# Reading an antibody interface with 30S ribosomal protein S23

The starting design is an antibody Fv modelled against 30S ribosomal protein S23 from the Bacteroidota/Chlorobiota group. It sits across the target's N-terminal segment and its first and last helices. All structures and binding effects here are computed, not measured, and may be mistaken.

Target: MAKVEKFEDLRCWQEARDLVKEIYGVTGNGKAATDFGFRDQIRRAAISVINNIAEGFGRTSNKEFIRYLEFSFTSSNEVKSLLYVAIDLGYLEVKSATELQQKAEGVKAMNLALIKYLRSKRSKP

Starting design: VH: QVQLVQSGAEVKKPGASVKVSCKAFGYDIDFFYMHWVRQAPGQGLEWVGWILTAFGRTNYAQKFQGRVTMTRDTSISTAYMELSRLRSDDTAVYYCARSDLLVFTLDIWGQGTMVTVSS VL: DIQMTQSPSSVSASVGDRVTIACRASESVYSFLNWYQQRPGKAPQLLIYAASKLQSGVPSRFSGSGSGTDFTLTINSLQPEDFATYYCQQNRKYPHTFGGGTKLEIK

A model of the two together, with the target as the first chain:
């Protein structure tokens, strides 16, 4: 693995950054912007995706890093779930919401691959 | 030693498909991405896309979307790129290159596979 | 797409010279900028990643600098094996685009 000294250098963090930007973008206009409860909830979930990656990176053990990546994973699922609500309520076009769901799934897959890797390294007797 | 060994040169007619293989030695491909990069004769490098080999998730440059398919077979440590509906401007050397899970630096490259598309 | 512009397209230099190669991005790529060396008939090899970090096994005469849109690869005290084509690549935004290359030739 390449040596990474800052969480900003992590690909998964950069992908999460882009997801957050887009979630704020699509919830800043139209019906989604006026549903404060929905907007607040999906925005908090998106921020949790990126912040848990950064916080986990700062931990001293792989076990702790894995734990935070799991929190990021869970928050990525929450973003996906809320995007279905956005479709059903007509807050987003199906195509737009589906593209964002794929981006959330991409961050989730990166987290899972990293978790799998970190687990393979922690079990040395 | 870590290395990537690609399949041999291909000559194809316009409209055909080509599937290039990339076999990994000395590491577990499940812990890396495999990227594909091409280089037309006398030209620069062009990123085609990547596959996250652990889960098969892909990301393709929009230019290739709908014509490229990247797959892998982890049991034989091999990644594949298939490009369909070939045209003369697809003539290039196609490289596989790995990157780790953390950053997308292309640290190990295959030797390249020349694909020539001619009528 | 982020366009990556390299300059010069070619440079002639002698063994022992110092050479700088510039790379400019059409929008900020922060520090997500890599440098590759490609010898004739060979695959590219990674030299520098994250704008300034030296890949393992790469001689210390290579260095990278810059952030945002303007980047430089510097080669101090050129050796015979350094005569090759050099490419920058951004990996901030898809697609991960390369510069057009800079061919470094012996004078």

Numbering is sequential along each chain, and binder residues are marked VH or VL. The first two VH loops cover the target's last helix, from Q102 to S120. CDR-H3 reaches between that helix and the N-terminal segment, while VL meets target D9, R11, Q14, E15 and D18.

## CDR-H3 and the surrounding loops

VH D100 touches target M1 and hydrogen-bonds to the A2 backbone, while VL F32 rests against target Q14. Is VH D100T + VL F32R deleterious to binding?

Yes, severely so in the prediction. VH T100 keeps the M1 contact but loses the hydrogen bond. VL R32 bonds to target Q14 but brings positive charge near R11. Either the lost bond or repulsion could be responsible, and the starting design remains the baseline.

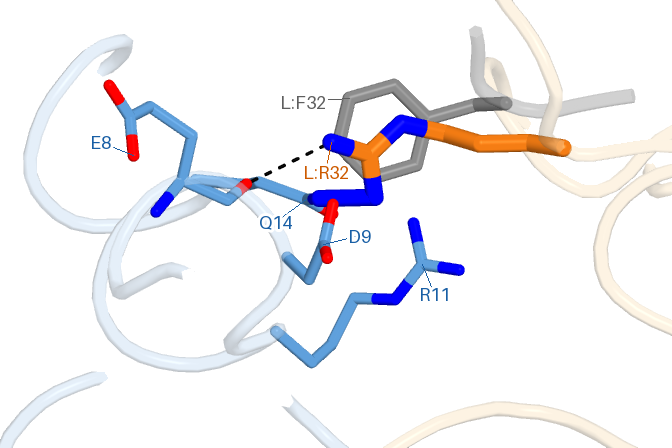
VL F32R near target E8, D9, R11 and Q14, with the old side chain gray, the new one orange and target residues blue. The close-ups each come from a single predicted structure, whose polar contacts are dashed; the text goes by what most predictions agree on, which may be fewer bonds.

VH F32 has no steady contact, VH L102 nestles among target M1, V4, L10 and L114, and VL K53 pairs with target D9. Is VH F32Y + VH L102F + VL K53R tolerated without loss of affinity?

Yes, predicted affinity even improves, and this becomes the baseline. VH F102 keeps its backbone bond with target R11 and also reaches Y117, while VH Y32 grazes target M1. VL R53 adds a salt bridge to target E5 and a bond to the K3 backbone, despite lying near K6. Fuller packing and extra polar contacts may both contribute.

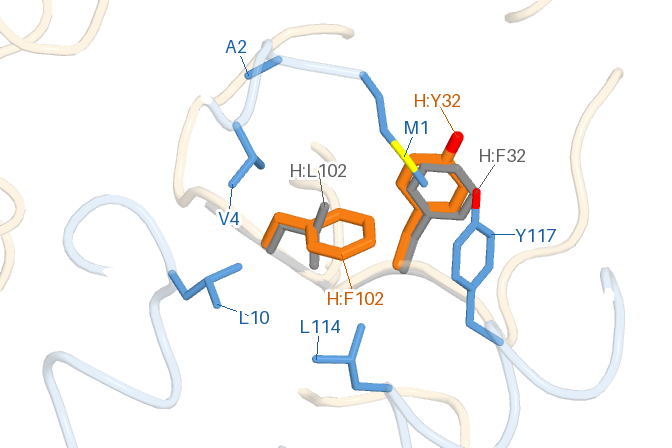
VH L102F + VH F32Y with target M1, A2, V4, L10, L114 and Y117.

VH L52 lies against target A109 and A113, and VL F32 against target Q14. Would VH L52V + VL F32W bind more weakly than the baseline, or more strongly?

Much more weakly, by prediction. VL W32 spreads over target D9, R11 and Q14, but the shorter VH V52 loses steady contact, and VH Y33 and W50 come away from target M110. Valine may be too short, or tryptophan's bulk may shift the fit.

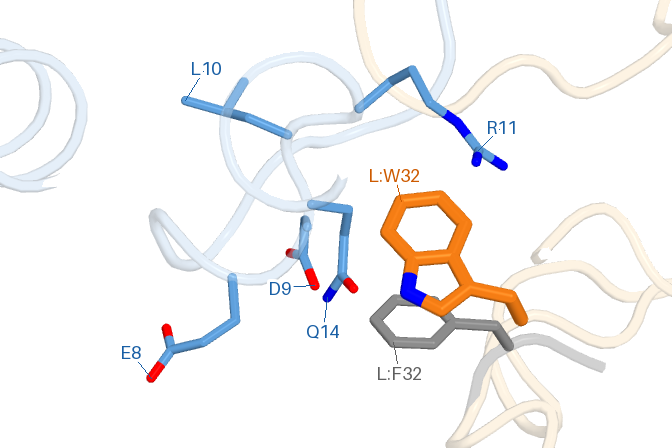
VL F32W with target E8, D9, L10, R11 and Q14.

VH D30 forms a salt bridge with target K116, VH F102 occupies the hydrophobic patch around target L10, and VH F104 leans on target R11. How does VH D30S + VH F102L + VH F104M affect binding?

The predicted effect is about neutral, so the baseline stays. VH S30 hydrogen-bonds to target K116, and VH M104 still meets target R11. VH L102 gives up target L114 and Y117, which suggests that the ring is dispensable in this combination.

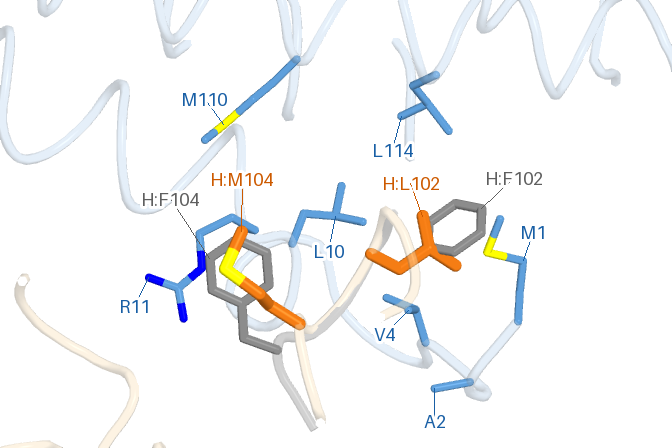
VH F102L + VH F104M with target M1, V4, L10, R11, M110 and L114.

VH F104 contacts target R11, and VL Y94 both touches and hydrogen-bonds to target E15. Does VH F104V + VL Y94L hurt or help?

It hurts predicted binding. VH V104 still reaches target R11, but VL L94 has no steady partner, and VH Y33 and W50 lose target M110. Losing the tyrosine's bond is a plausible cause, though the smaller valine may share the blame.

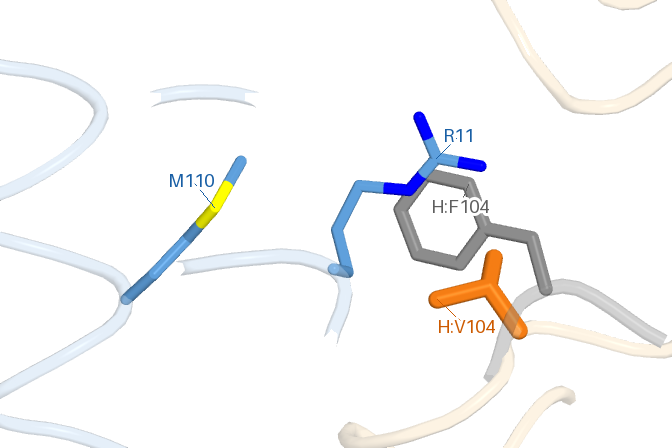
VH F104V with target R11 and M110.

VH F55 covers target L112 and A113, VH D100 holds target M1 and A2, and VL Y94 bonds to target E15. If VH F55L + VH D100E + VL Y94D were the only difference from the baseline, would binding remain the same?

No, it is expected to decrease. VH L55 shifts to target A109 and L112, and salt bridges form from VH E100 to target K3 and from VL D94 to target R11. These apparently fail to repay the contacts lost at target A2, E15 and M110.

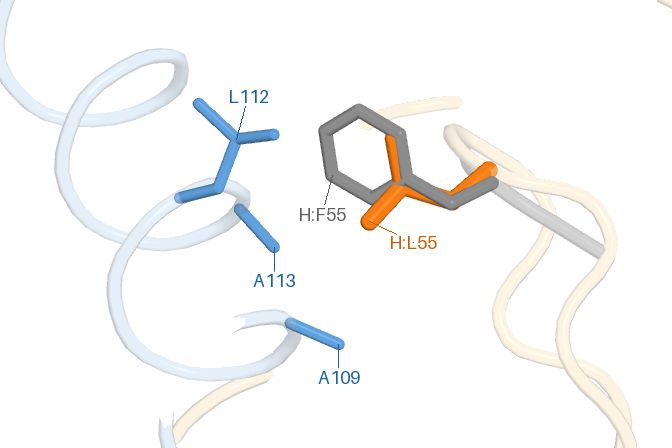
VH F55L with target A109, L112 and A113.

VH D100 bonds to target A2, VH F102 sits in the hydrophobic patch, and VL Y94 bonds to target E15. Is VH D100N + VH F102Y + VL Y94F deleterious?

Yes, predicted binding falls sharply, and no reliable pose emerges to explain why. Removing a charge, adding a hydroxyl among nonpolar groups and deleting a bonding hydroxyl could each be costly.

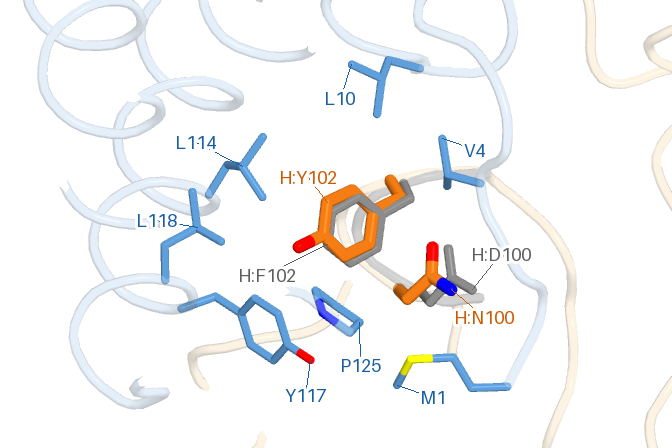
VH F102Y + VH D100N with target M1, V4, L10, L114 and Y117.

VH V103 touches target A2 and D9. Is VH V103M tolerated without loss of affinity?

Yes, and computed affinity rises, so the replacement joins the baseline. VH M103 keeps both contacts and adds target V4. Its longer, flexible side chain probably reaches nonpolar surface that valine cannot.

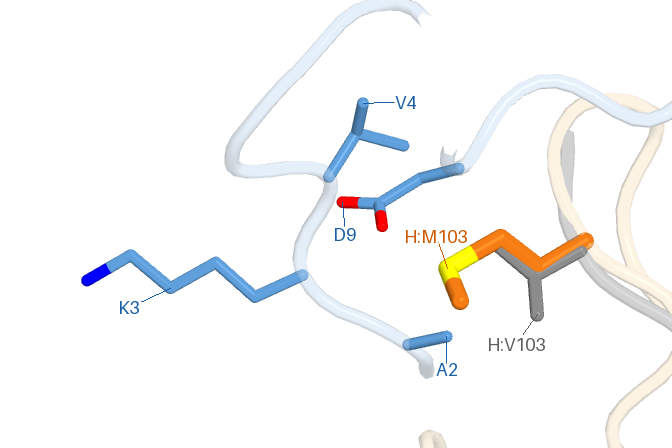
VH V103M with target A2, K3, V4 and D9.

## The target's N-terminal segment and last helix

VH A54 grazes target K116. VL Y49 touches target A2, VL R53 pairs with target E5 and D9, and both bond to the target K3 backbone. What is the effect of VH A54Q + VL Y49V + VL R53W?

It is strongly unfavourable in the prediction, and the variant cannot be placed with confidence. Removing the VL polar groups that hold the N-terminal segment is a possible cause, but no replacement is isolated.

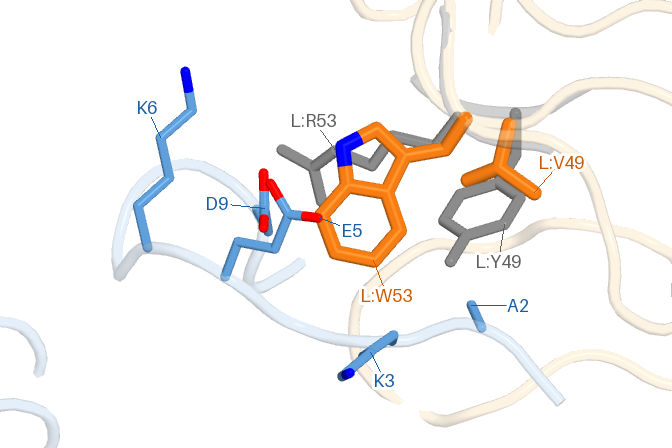
VL R53W + VL Y49V laid onto the earlier design's pose, with target A2, K3, E5, K6 and D9.

VH W50 rests on target M110, and VH L101 on target A113, L114 and Y117. Does VH W50S + VH L101Y help or hurt?

It hurts predicted binding greatly. VH S50 makes no steady contact, VH Y101 loses target L114, and VL Y94 lets go of target E15. Serine may leave a gap, and tyrosine may fit the helix less closely than leucine.

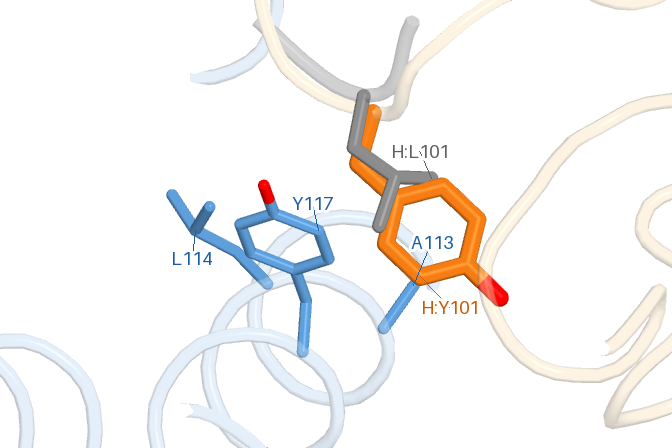
VH L101Y with target A113, L114 and Y117.

VH Y33 also lies against target M110. Would the VH Y33R variant bind more weakly or more strongly?

Far more weakly, the prediction says, and it yields no dependable pose. A positive charge probably suits neither the nonpolar target M110 nor the nearby R11.

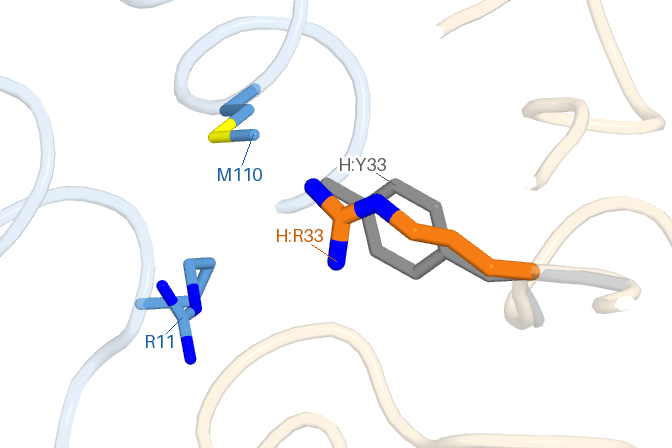
VH Y33R laid onto the earlier design's pose, with target R11 and M110.

## Around target R11 and the rim

VL F32 contacts target Q14, and VL H96 only brushes target R11. With VL F32N + VL H96F as the only difference, would binding stay the same?

No, it is predicted to increase, and both replacements enter the baseline. VL N32 hydrogen-bonds to target Q14, VL F96 settles against target R11, and the VL R92 backbone gains a bond to that same arginine. An amide partner for glutamine and a nonpolar ring beside arginine may both help.

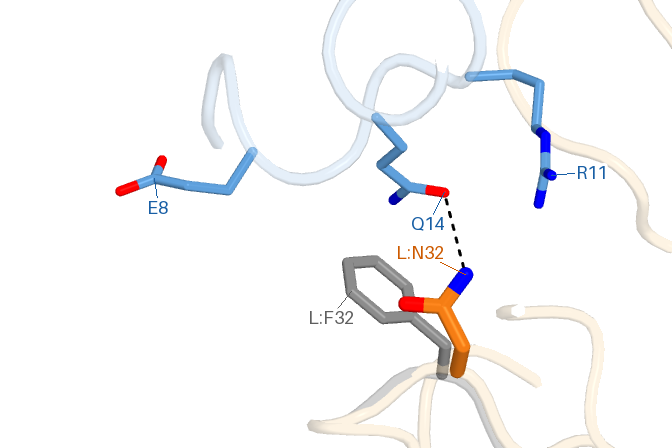
VL F32N with target E8, R11 and Q14.

VH F31 spans target K116, Y117 and S120, VH F104 meets target R11, and VL K93 sits near the like-charged target K21. Is VH F31H + VH F104M + VL K93Y deleterious?

No, it is predicted to be roughly neutral, and the baseline stays. VH H31 retains only target Y117, VH M104 keeps target R11, and VL Y93 skims target D18. Relief of repulsion may offset lost packing, or neither may matter much.

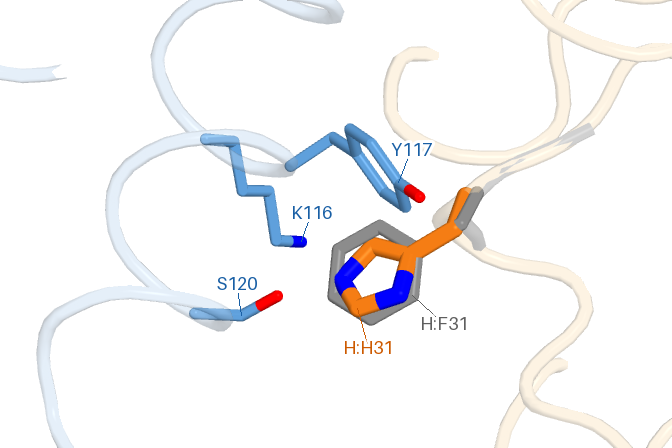
VH F31H with target K116, Y117 and S120.

VH R57 hydrogen-bonds to target Q102 and lies along E105 and G106. Is VH R57Y tolerated?

Yes, with predicted affinity about unchanged, though it is not carried forward. VH Y57 bonds to the backbone of target Q102 and G106 and extends its contacts to A109. Reach and hydrogen bonding seem to matter more here than charge.

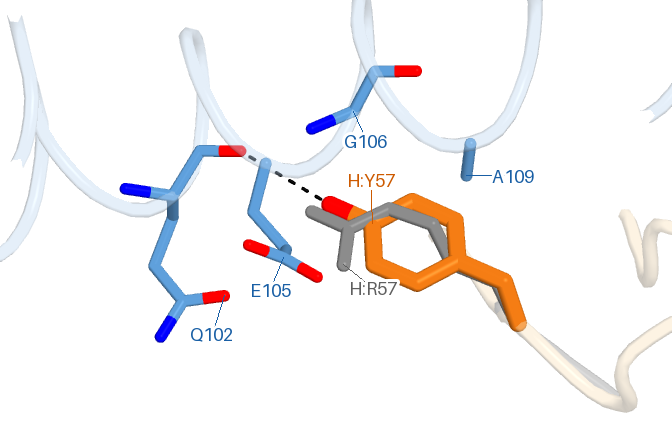
VH R57Y with target Q102, E105, G106 and A109.

VH F55 touches target L112 and A113, along the helix from the VH R57 bonds to target Q102. How does VH F55L + VH R57Y affect binding?

Predicted binding is essentially unaltered, and the baseline stands. VH Y57 repeats its contacts, while VH L55 meets target A109 and L112. Leucine appears an adequate hydrophobic substitute, suggesting that the earlier loss involving it owed more to VH D100E or VL Y94D.

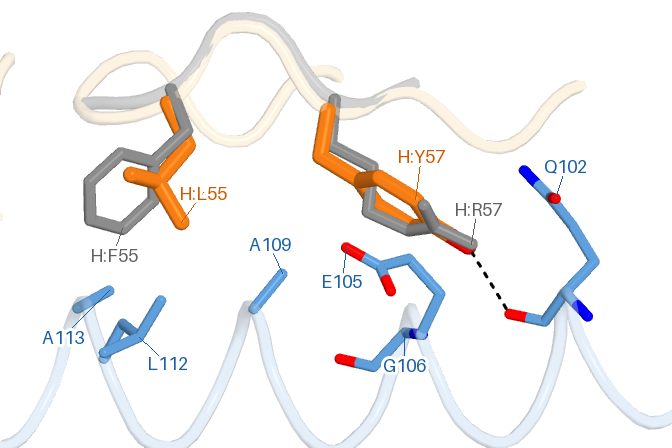
VH R57Y + VH F55L with target Q102, E105, G106, A109, L112 and A113.

VH T105 makes glancing contact with target A2. Does VH T105V hurt or help?

Neither, by prediction, so it is not kept. VH V105 sits more firmly against target A2, while VH R57 loses a bond to target Q102. Swapping a hydroxyl for a methyl seems to matter little here.

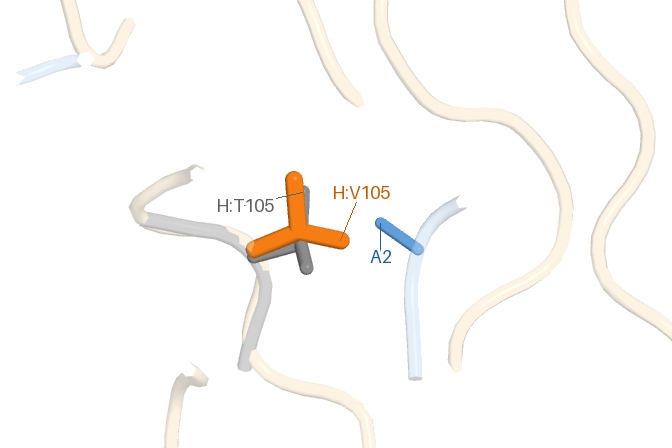
VH T105V with target A2.

VH F104 lies against target R11. Would VH F104Y bind more weakly than the baseline, or more strongly?

More weakly, according to the prediction. VH Y104 keeps that contact, but VH W50 loses target M110, VL Y94 loses its packing against target E15, and VH R57 loses a bond to target Q102. The added hydroxyl may disturb a closely fitted centre.

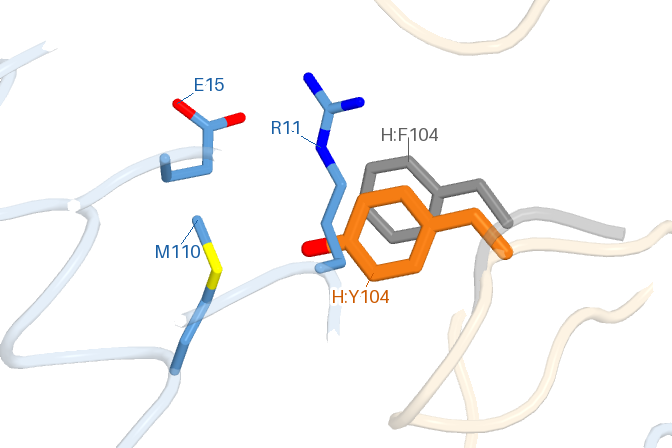
VH F104Y with target R11, E15 and M110.

## The whole interface

The best design carries VH F32Y + VH L102F + VH V103M + VL F32N + VL K53R + VL H96F. It is predicted to bind far better than the start, with a confidently modelled interface.

Final design: VH: QVQLVQSGAEVKKPGASVKVSCKAFGYDIDFYYMHWVRQAPGQGLEWVGWILTAFGRTNYAQKFQGRVTMTRDTSISTAYMELSRLRSDDTAVYYCARSDLFMFTLDIWGQGTMVTVSS VL: DIQMTQSPSSVSASVGDRVTIACRASESVYSNLNWYQQRPGKAPQLLIYAASRLQSGVPSRFSGSGSGTDFTLTINSLQPEDFATYYCQQNRKYPFTFGGGTKLEIK

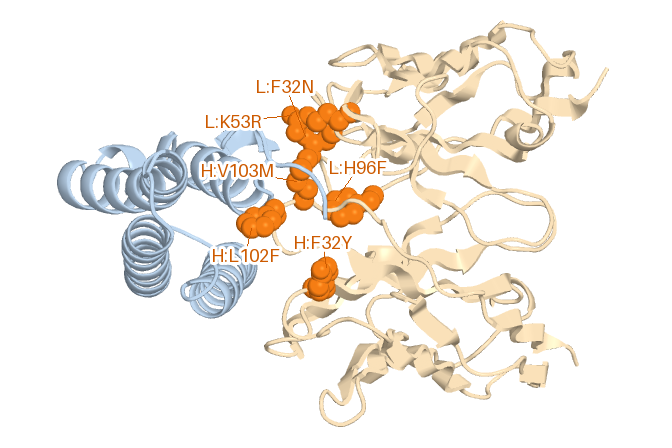
The final complex, with the target pale blue, the binder pale orange and side chains that differ from the start as orange spheres.

The predictions favour a hydrophobic CDR-H3 between the target's N-terminal segment and last helix: VH L101, phenylalanine or perhaps leucine at VH 102, and methionine at VH 103, the only gain traced to a single replacement. Against target R11, VH 104 suits phenylalanine and appears to accept methionine. Aromatic VH Y33 and W50 serve target M110, with VH L52 reaching A109 and A113.

Around this core, they favour matched polar partners: VH D100 for the target A2 backbone, VL Y49 and R53 for the target K3 backbone, that arginine also for target E5 and D9, and VL Y94 for target E15. VL N32 and F96 are favoured as a pair, facing target Q14 and R11. The rim is more permissive, accepting the alternatives tried at VH 30, 31, 55, 57 and 105 and VL 93.

The clearest things to avoid are arginine at VH 33 and tyrosine at VH 104. On the evidence of combined replacements only, the predictions also disfavour shrinking VH W50 or L52, putting arginine or tryptophan at VL 32, replacing VH D100 or VL Y94, and stripping the polar contacts from VL 49 and 53.